The binder, a nanobody, covered a strand of a DUF4376 domain-containing protein from Acinetobacter junii, together with parts of two nearby helices. All structures, and all judgments of whether a mutation strengthened, weakened or preserved binding, were computed rather than measured.

Target sequence: MGYILIYQKDTGKILQCVEIPEEYYKDAAKDHEFIEVGGDTFKDATTYLGCVLKGVWRRLPDRPSIAHEYDYEIHEWVDKQTLDEIKQRVWIEIKQQREAAETGGFLFDGNLYDSDETSQRRILGADKFKVDQIEWTLKNNQVVKLTFDQLTKLQAALVEHISLCHQRARVARQKIDESSTIEELNQVKF

Starting binder, numbered sequentially along the chain: QVQLQESGGGLVQAGGSLRLSCAASGNTDGILATGWYRQAPGKEREFVAGIAYVDYTKYADSVKGRFTISRDNAKNTVYLQMNSLKPEDTAVYYCAVGFLVLSFSEDNFDYWGQGTQVTVSS

Folding the sequences together gives this model.
Amino acid sequence: MGYILIYQKDTGKILQCVEIPEEYYKDAAKDHEFIEVGGDTFKDATTYLGCVLKGVWRRLPDRPSIAHEYDYEIHEWVDKQTLDEIKQRVWIEIKQQREAAETGGFLFDGNLYDSDETSQRRILGADKFKVDQIEWTLKNNQVVKLTFDQLTKLQAALVEHISLCHQRARVARQKIDESSTIEELNQVKF
Amino acid sequence: QVQLQESGGGLVQAGGSLRLSCAASGNTDGILATGWYRQAPGKEREFVAGIAYVDYTKYADSVKGRFTISRDNAKNTVYLQMNSLKPEDTAVYYCAVGFLVLSFSEDNFDYWGQGTQVTVSS
Repeated sequence: MGYILIYQKDTGKILQCVEIPEEYYKDAAKDHEFIEVGGDTFKDATTYLGCVLKGVWRRLPDRPSIAHEYDYEIHEWVDKQTLDEIKQRVWIEIKQQREAAETGGFLFDGNLYDSDETSQRRILGADKFKVDQIEWTLKNNQVVKLTFDQLTKLQAALVEHISLCHQRARVARQKIDESSTIEELNQVKF
Repeated sequence: QVQLQESGGGLVQAGGSLRLSCAASGNTDGILATGWYRQAPGKEREFVAGIAYVDYTKYADSVKGRFTISRDNAKNTVYLQMNSLKPEDTAVYYCAVGFLVLSFSEDNFDYWGQGTQVTVSS
């Protein structure tokens, strides 16, 4: 009869605590790592949360509060409710900033054009005007005359503007997903 | 949660046999150990037999060679075949299961059945 702790190799997270004859150790552990321990360590491992690091079982630091979960990838207690809530809030703010930038106008040929949803539909459908020249109202309410060639370039500028806004949001989302601390999340910007 | 239902108890003459069943239902995935304990009137509950999720079995010295524990995974049921019964085997028999710890120590079982009476007459 012996005592083994079966654990995840990459994190040291305990999977099972097993009292069994030595000839069964490999069958019990299957593809996982294990260490043999003494009876006192086995009792502690069945009583307290712990992990195996560098071949040694160690008890986790005391849980700071009932809201904390231990993250075995970084070996820290994390307030999961608070961290997840902050991630959700930051993403909502990033989405709002993306929408404001997308619909807040864009520059083309030295002029500021509207990019609200109505303006986007008009610009993207501009080839349906079937005229050589059209009057277009700028964001500041001034009027310019655009040729069909200039309308085509305006469409391309709008597509580029939208694409850049979405790319910025995707980068910010990736930073949110990769963050594991409140400080990292506070640094994420659109 | 897991529910355990023991069955197969009853009255038998000394030298007779009984087969106890422990049927597990509910969230049974991850059971590492099933054990049988017994308690006679006025005595502490004692280990009888256990079976691990691998092919390992363990018996109390007082029942070794007379009792056999086995498992039918398709039915989620563990059996205790009790042969050559003695008056000293008279007790309530309990089954128990453990999930995170494979040890047949009483403190390491998570769920217990309500028990089945076995009475062995002279």

In the binder's CDR3 loop, Leu100 and Leu102 formed backbone hydrogen bonds with the target strand, and Val101 lay against target Cys17, Phe42 and Thr46. CDR2 faced the target helix bearing Tyr24, Asp27 and Ala28, while CDR1 touched target Gln16.

The first design carried Asp55Gln, and predicted binding worsened sharply. The CDR2 aspartate had only grazed target Tyr24, yet with glutamine the binder could not be placed reliably. So slight a contact did not explain the loss.

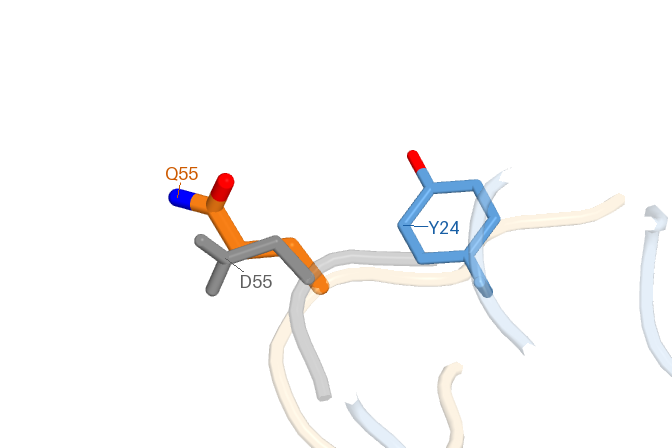
Asp55Gln overlaid on the earlier pose, with the old side chain in gray, the new one in orange and target Tyr24 in blue. Here and below, any dashes link polar atoms that lie close in one sampled model; the text goes by what most predictions agree on, which may be fewer bonds.

Leu102Asp was evaluated next and gave a far looser predicted binder than the starting design. Leu102 had rested on target Val18 while its backbone bonded to Cys17 and Glu19. Aspartate yielded no dependable pose, plausibly because it brought a negative charge to a hydrophobic contact near an acidic residue.

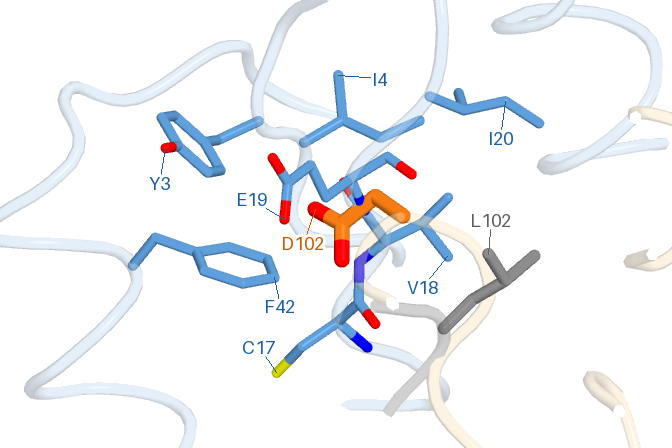
Leu102Asp overlaid on the earlier pose, with target residues including Cys17, Val18 and Glu19.

Tyr53Ser was predicted to leave the binder holding the target more tightly. The CDR2 tyrosine had touched target Ala28 and hydrogen-bonded to its backbone, whereas serine made no lasting contact, and binder Val101 also lost target Phe42. These losses did not account for the gain. The mutation was carried forward.

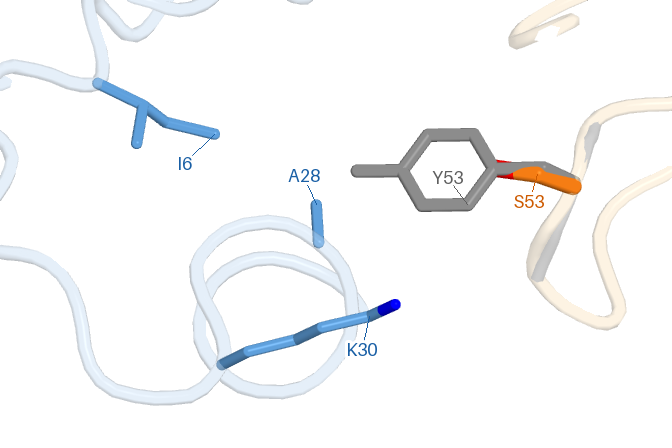
Tyr53Ser with target Ile6, Ala28 and Lys30.

Applied to the best design so far, Leu32Tyr strongly disfavored modelled binding. The CDR1 leucine had lain against target Gln16, and with tyrosine no convincing complex emerged. The larger, rigid ring may not have fitted beside the strand.

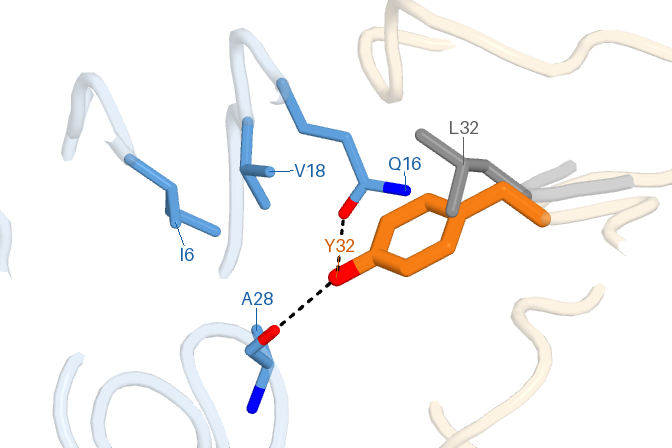
Leu32Tyr with target Ile6, Gln16, Val18 and Ala28.

For Tyr56Asn, computed binding was much lower. The CDR2 tyrosine had spanned target Ile20, Pro21 and Tyr24, a largely nonpolar patch suited to an aromatic ring. Small, polar asparagine probably could not cover it, and the binder's position became uncertain.

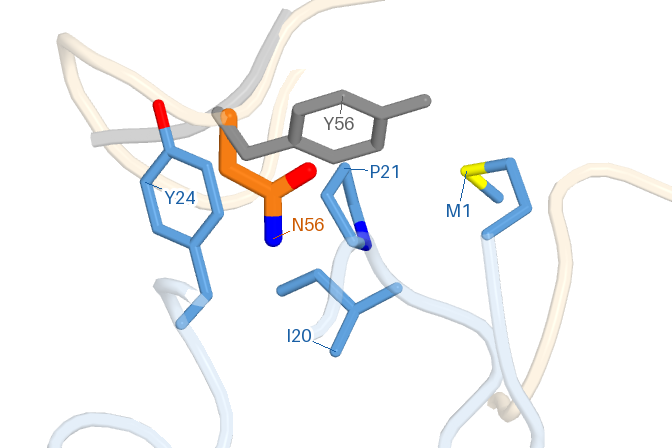
Tyr56Asn overlaid on the earlier pose, with target Met1, Ile20, Pro21 and Tyr24.

The next design carried Leu102Lys, and predicted binding fell steeply. Leucine's backbone pairing and contact with target Val18 gave way to an unresolved pose. Since both charges had now fared badly, loss of hydrophobic fit seemed a better explanation than repulsion from target Glu19.

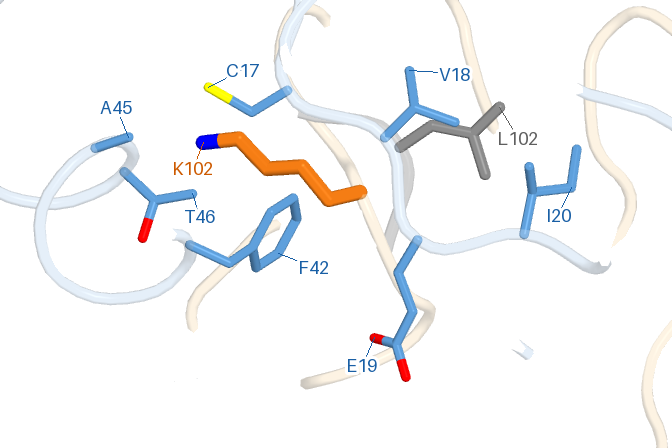
Leu102Lys overlaid on the earlier pose, with target residues including Val18, Glu19 and Phe42.

When Leu102Ile was evaluated, the result was a far weaker predicted binder than the best design so far. Isoleucine kept the backbone bonds to target Cys17 and Glu19 and the contact with Val18, and binder Val54 gained target Ala28. The contacts did not explain the drop, although branching next to the backbone may have fitted less well.

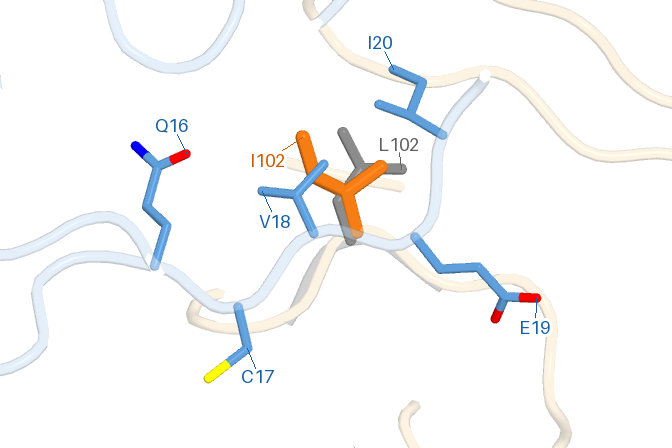
Leu102Ile with the target strand from Gln16 to Ile20.

Asp55Arg was expected to leave the binder attached less tightly. In the best design so far, the backbone of Asp55 hydrogen-bonded to target Tyr24, which arginine merely brushed. Together with the glutamine result, this suggested that aspartate's short, acidic side chain helped to shape CDR2.

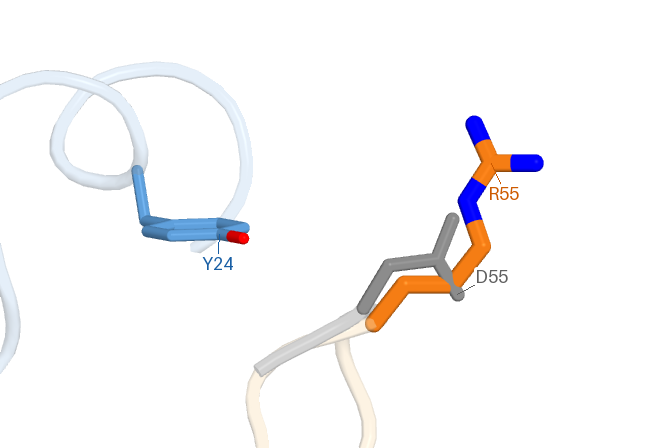
Asp55Arg with target Tyr24.

Introduced into the best design so far, Ser103Ile disfavored predicted binding. The CDR3 serine had hydrogen-bonded to target Glu19 and touched Phe42. Isoleucine retained only the latter, and binder Val101 lost target Cys17. A nonpolar side chain was probably a poor neighbor for the glutamate.

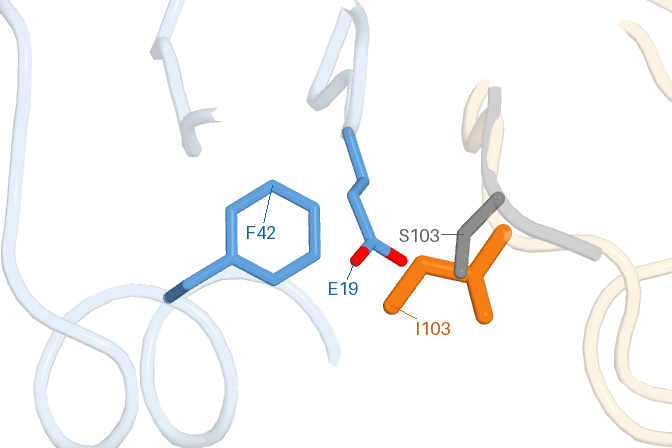
Ser103Ile with target Glu19 and Phe42.

For Leu102Phe, modelled binding was far lower. Whereas leucine had paired with the strand and covered target Val18, phenylalanine produced no trustworthy arrangement. As with isoleucine, hydrophobicity alone appeared insufficient, pointing to a requirement for leucine's size and shape.

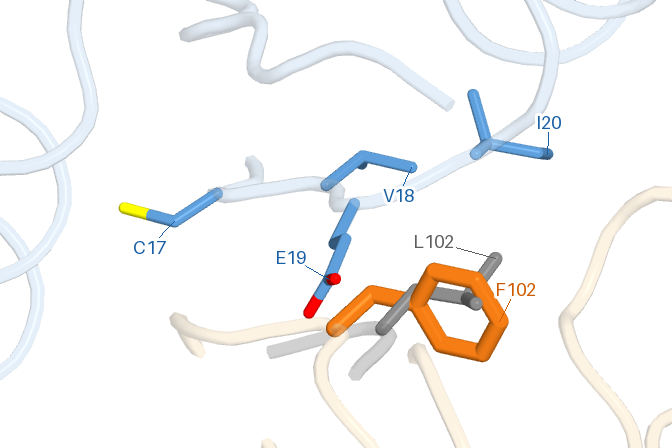
Leu102Phe with target Cys17, Val18, Glu19 and Ile20.

The next design carried Leu100Arg, and predicted binding improved. The leucine's backbone bond with target Cys17 was replaced in this model by a hydrogen bond from arginine to the backbone of target Thr46. Binder Val101 regained target Phe42 as binder Ser103 lost it. Arginine's length and hydrogen-bond donors probably let CDR3 reach the helix. The mutation was retained alongside Tyr53Ser.

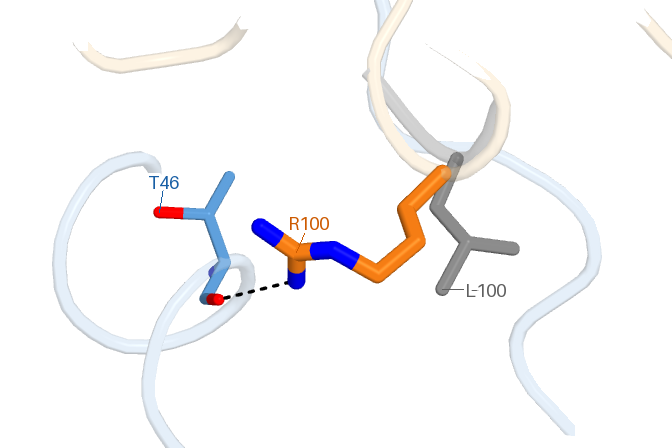
Leu100Arg with target Thr46, the earlier binder overlaid on the new pose.

Val54Arg was then evaluated and gave a much looser predicted binder than the best design so far. The CDR2 valine had sat against target Asp27. Although arginine can pair with aspartate, no well-defined complex was obtained, perhaps because the space beside this helix suited only a compact side chain.

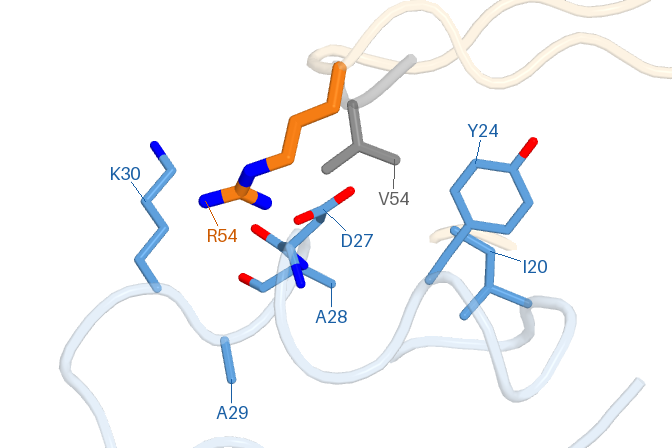
Val54Arg overlaid on the earlier pose, with target residues including Tyr24, Asp27 and Ala28.

Leu102Ile, now in the presence of Arg100, was computed to leave the binder holding less tightly. Isoleucine preserved leucine's strand contacts and added target Gln16, to which the backbone of binder Arg100 also bonded. However, binder Leu32 lost Gln16, Val54 lost target Asp27, and Asp55 lost its bond to target Tyr24. The gains in CDR3 seemed to come at the expense of the other loops.

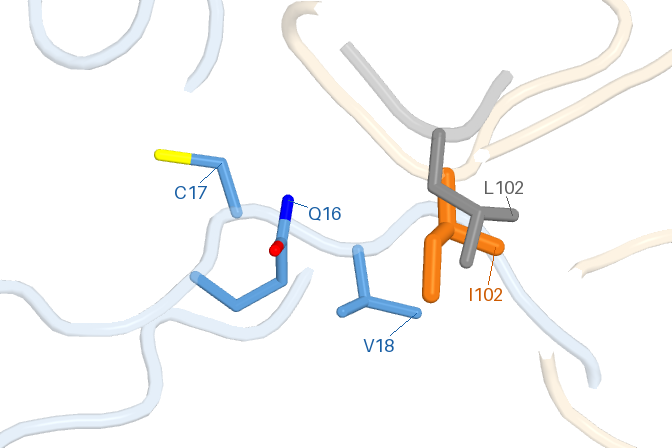
Leu102Ile with target Gln16, Cys17 and Val18, the earlier binder overlaid on the new pose.

Applied to the best design so far, Ser103Asn favored predicted binding. Asparagine lay against target Glu19 in place of serine's hydrogen bond, binder Leu32 gained target Val18, and binder Val101 lost target Phe42. Given the earlier isoleucine result at position 103, a polar residue touching Glu19 seemed to matter more than that particular bond. The mutation was kept.

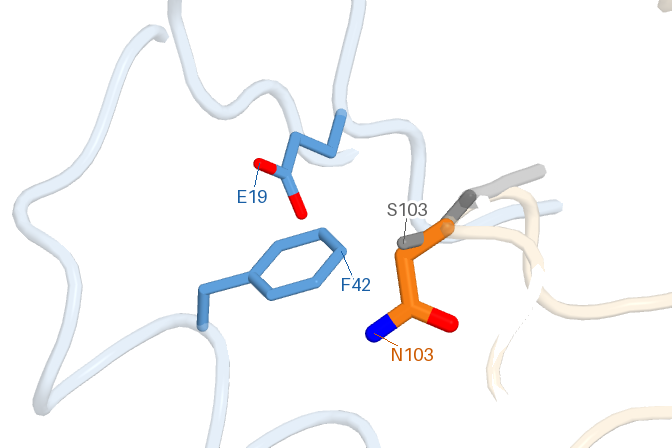
Ser103Asn with target Glu19 and Phe42.

For Leu32Ile, computed binding was roughly steady. Leucine had touched target Gln16 and Val18, whereas isoleucine reached only Gln16. The position apparently tolerated an aliphatic residue of the same size, unlike the bulkier tyrosine. The mutation was not adopted.

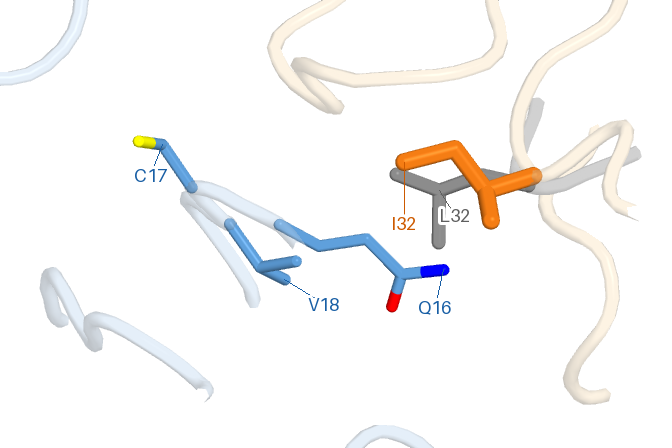
Leu32Ile with target Gln16, Cys17 and Val18.

The best design overall combined Tyr53Ser, Leu100Arg and Ser103Asn. It was predicted to bind far better than the starting design, and its interface was modelled with confidence.

Final sequence: QVQLQESGGGLVQAGGSLRLSCAASGNTDGILATGWYRQAPGKEREFVAGIASVDYTKYADSVKGRFTISRDNAKNTVYLQMNSLKPEDTAVYYCAVGFRVLNFSEDNFDYWGQGTQVTVSS

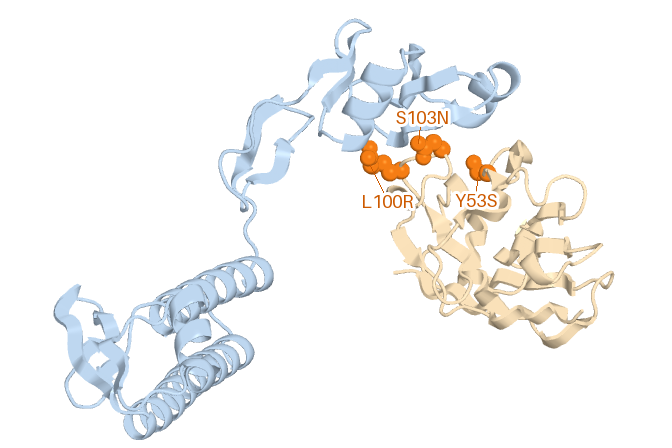
The final complex, with the target in pale blue, the binder in pale orange and the side chains of Tyr53Ser, Leu100Arg and Ser103Asn as orange spheres.

Taken together, the predictions favored a binder whose CDR3 paired with the target strand, through backbone bonds from Leu102 to Cys17 and Glu19 and, in the final model, from Arg100 to Cys17. They preferred leucine at 102 over target Val18, a long hydrogen-bond donor at 100 reaching target Thr46, and polar asparagine at 103 beside target Glu19. Binder Val101, which was never varied, bridged target Cys17 and Thr46.

Elsewhere in the binder, they favored an aromatic ring at 56 against target Met1, Ile20, Pro21 and Tyr24, compact valine at 54 against Tyr24 and Asp27, aspartate at 55, small serine at 53, and leucine or isoleucine at 32 beside target Gln16. They argued against charge, an aromatic ring or branching next to the backbone at 102, added bulk at 32 or 54, longer side chains at 55, a small polar residue at 56 and a nonpolar one at 103.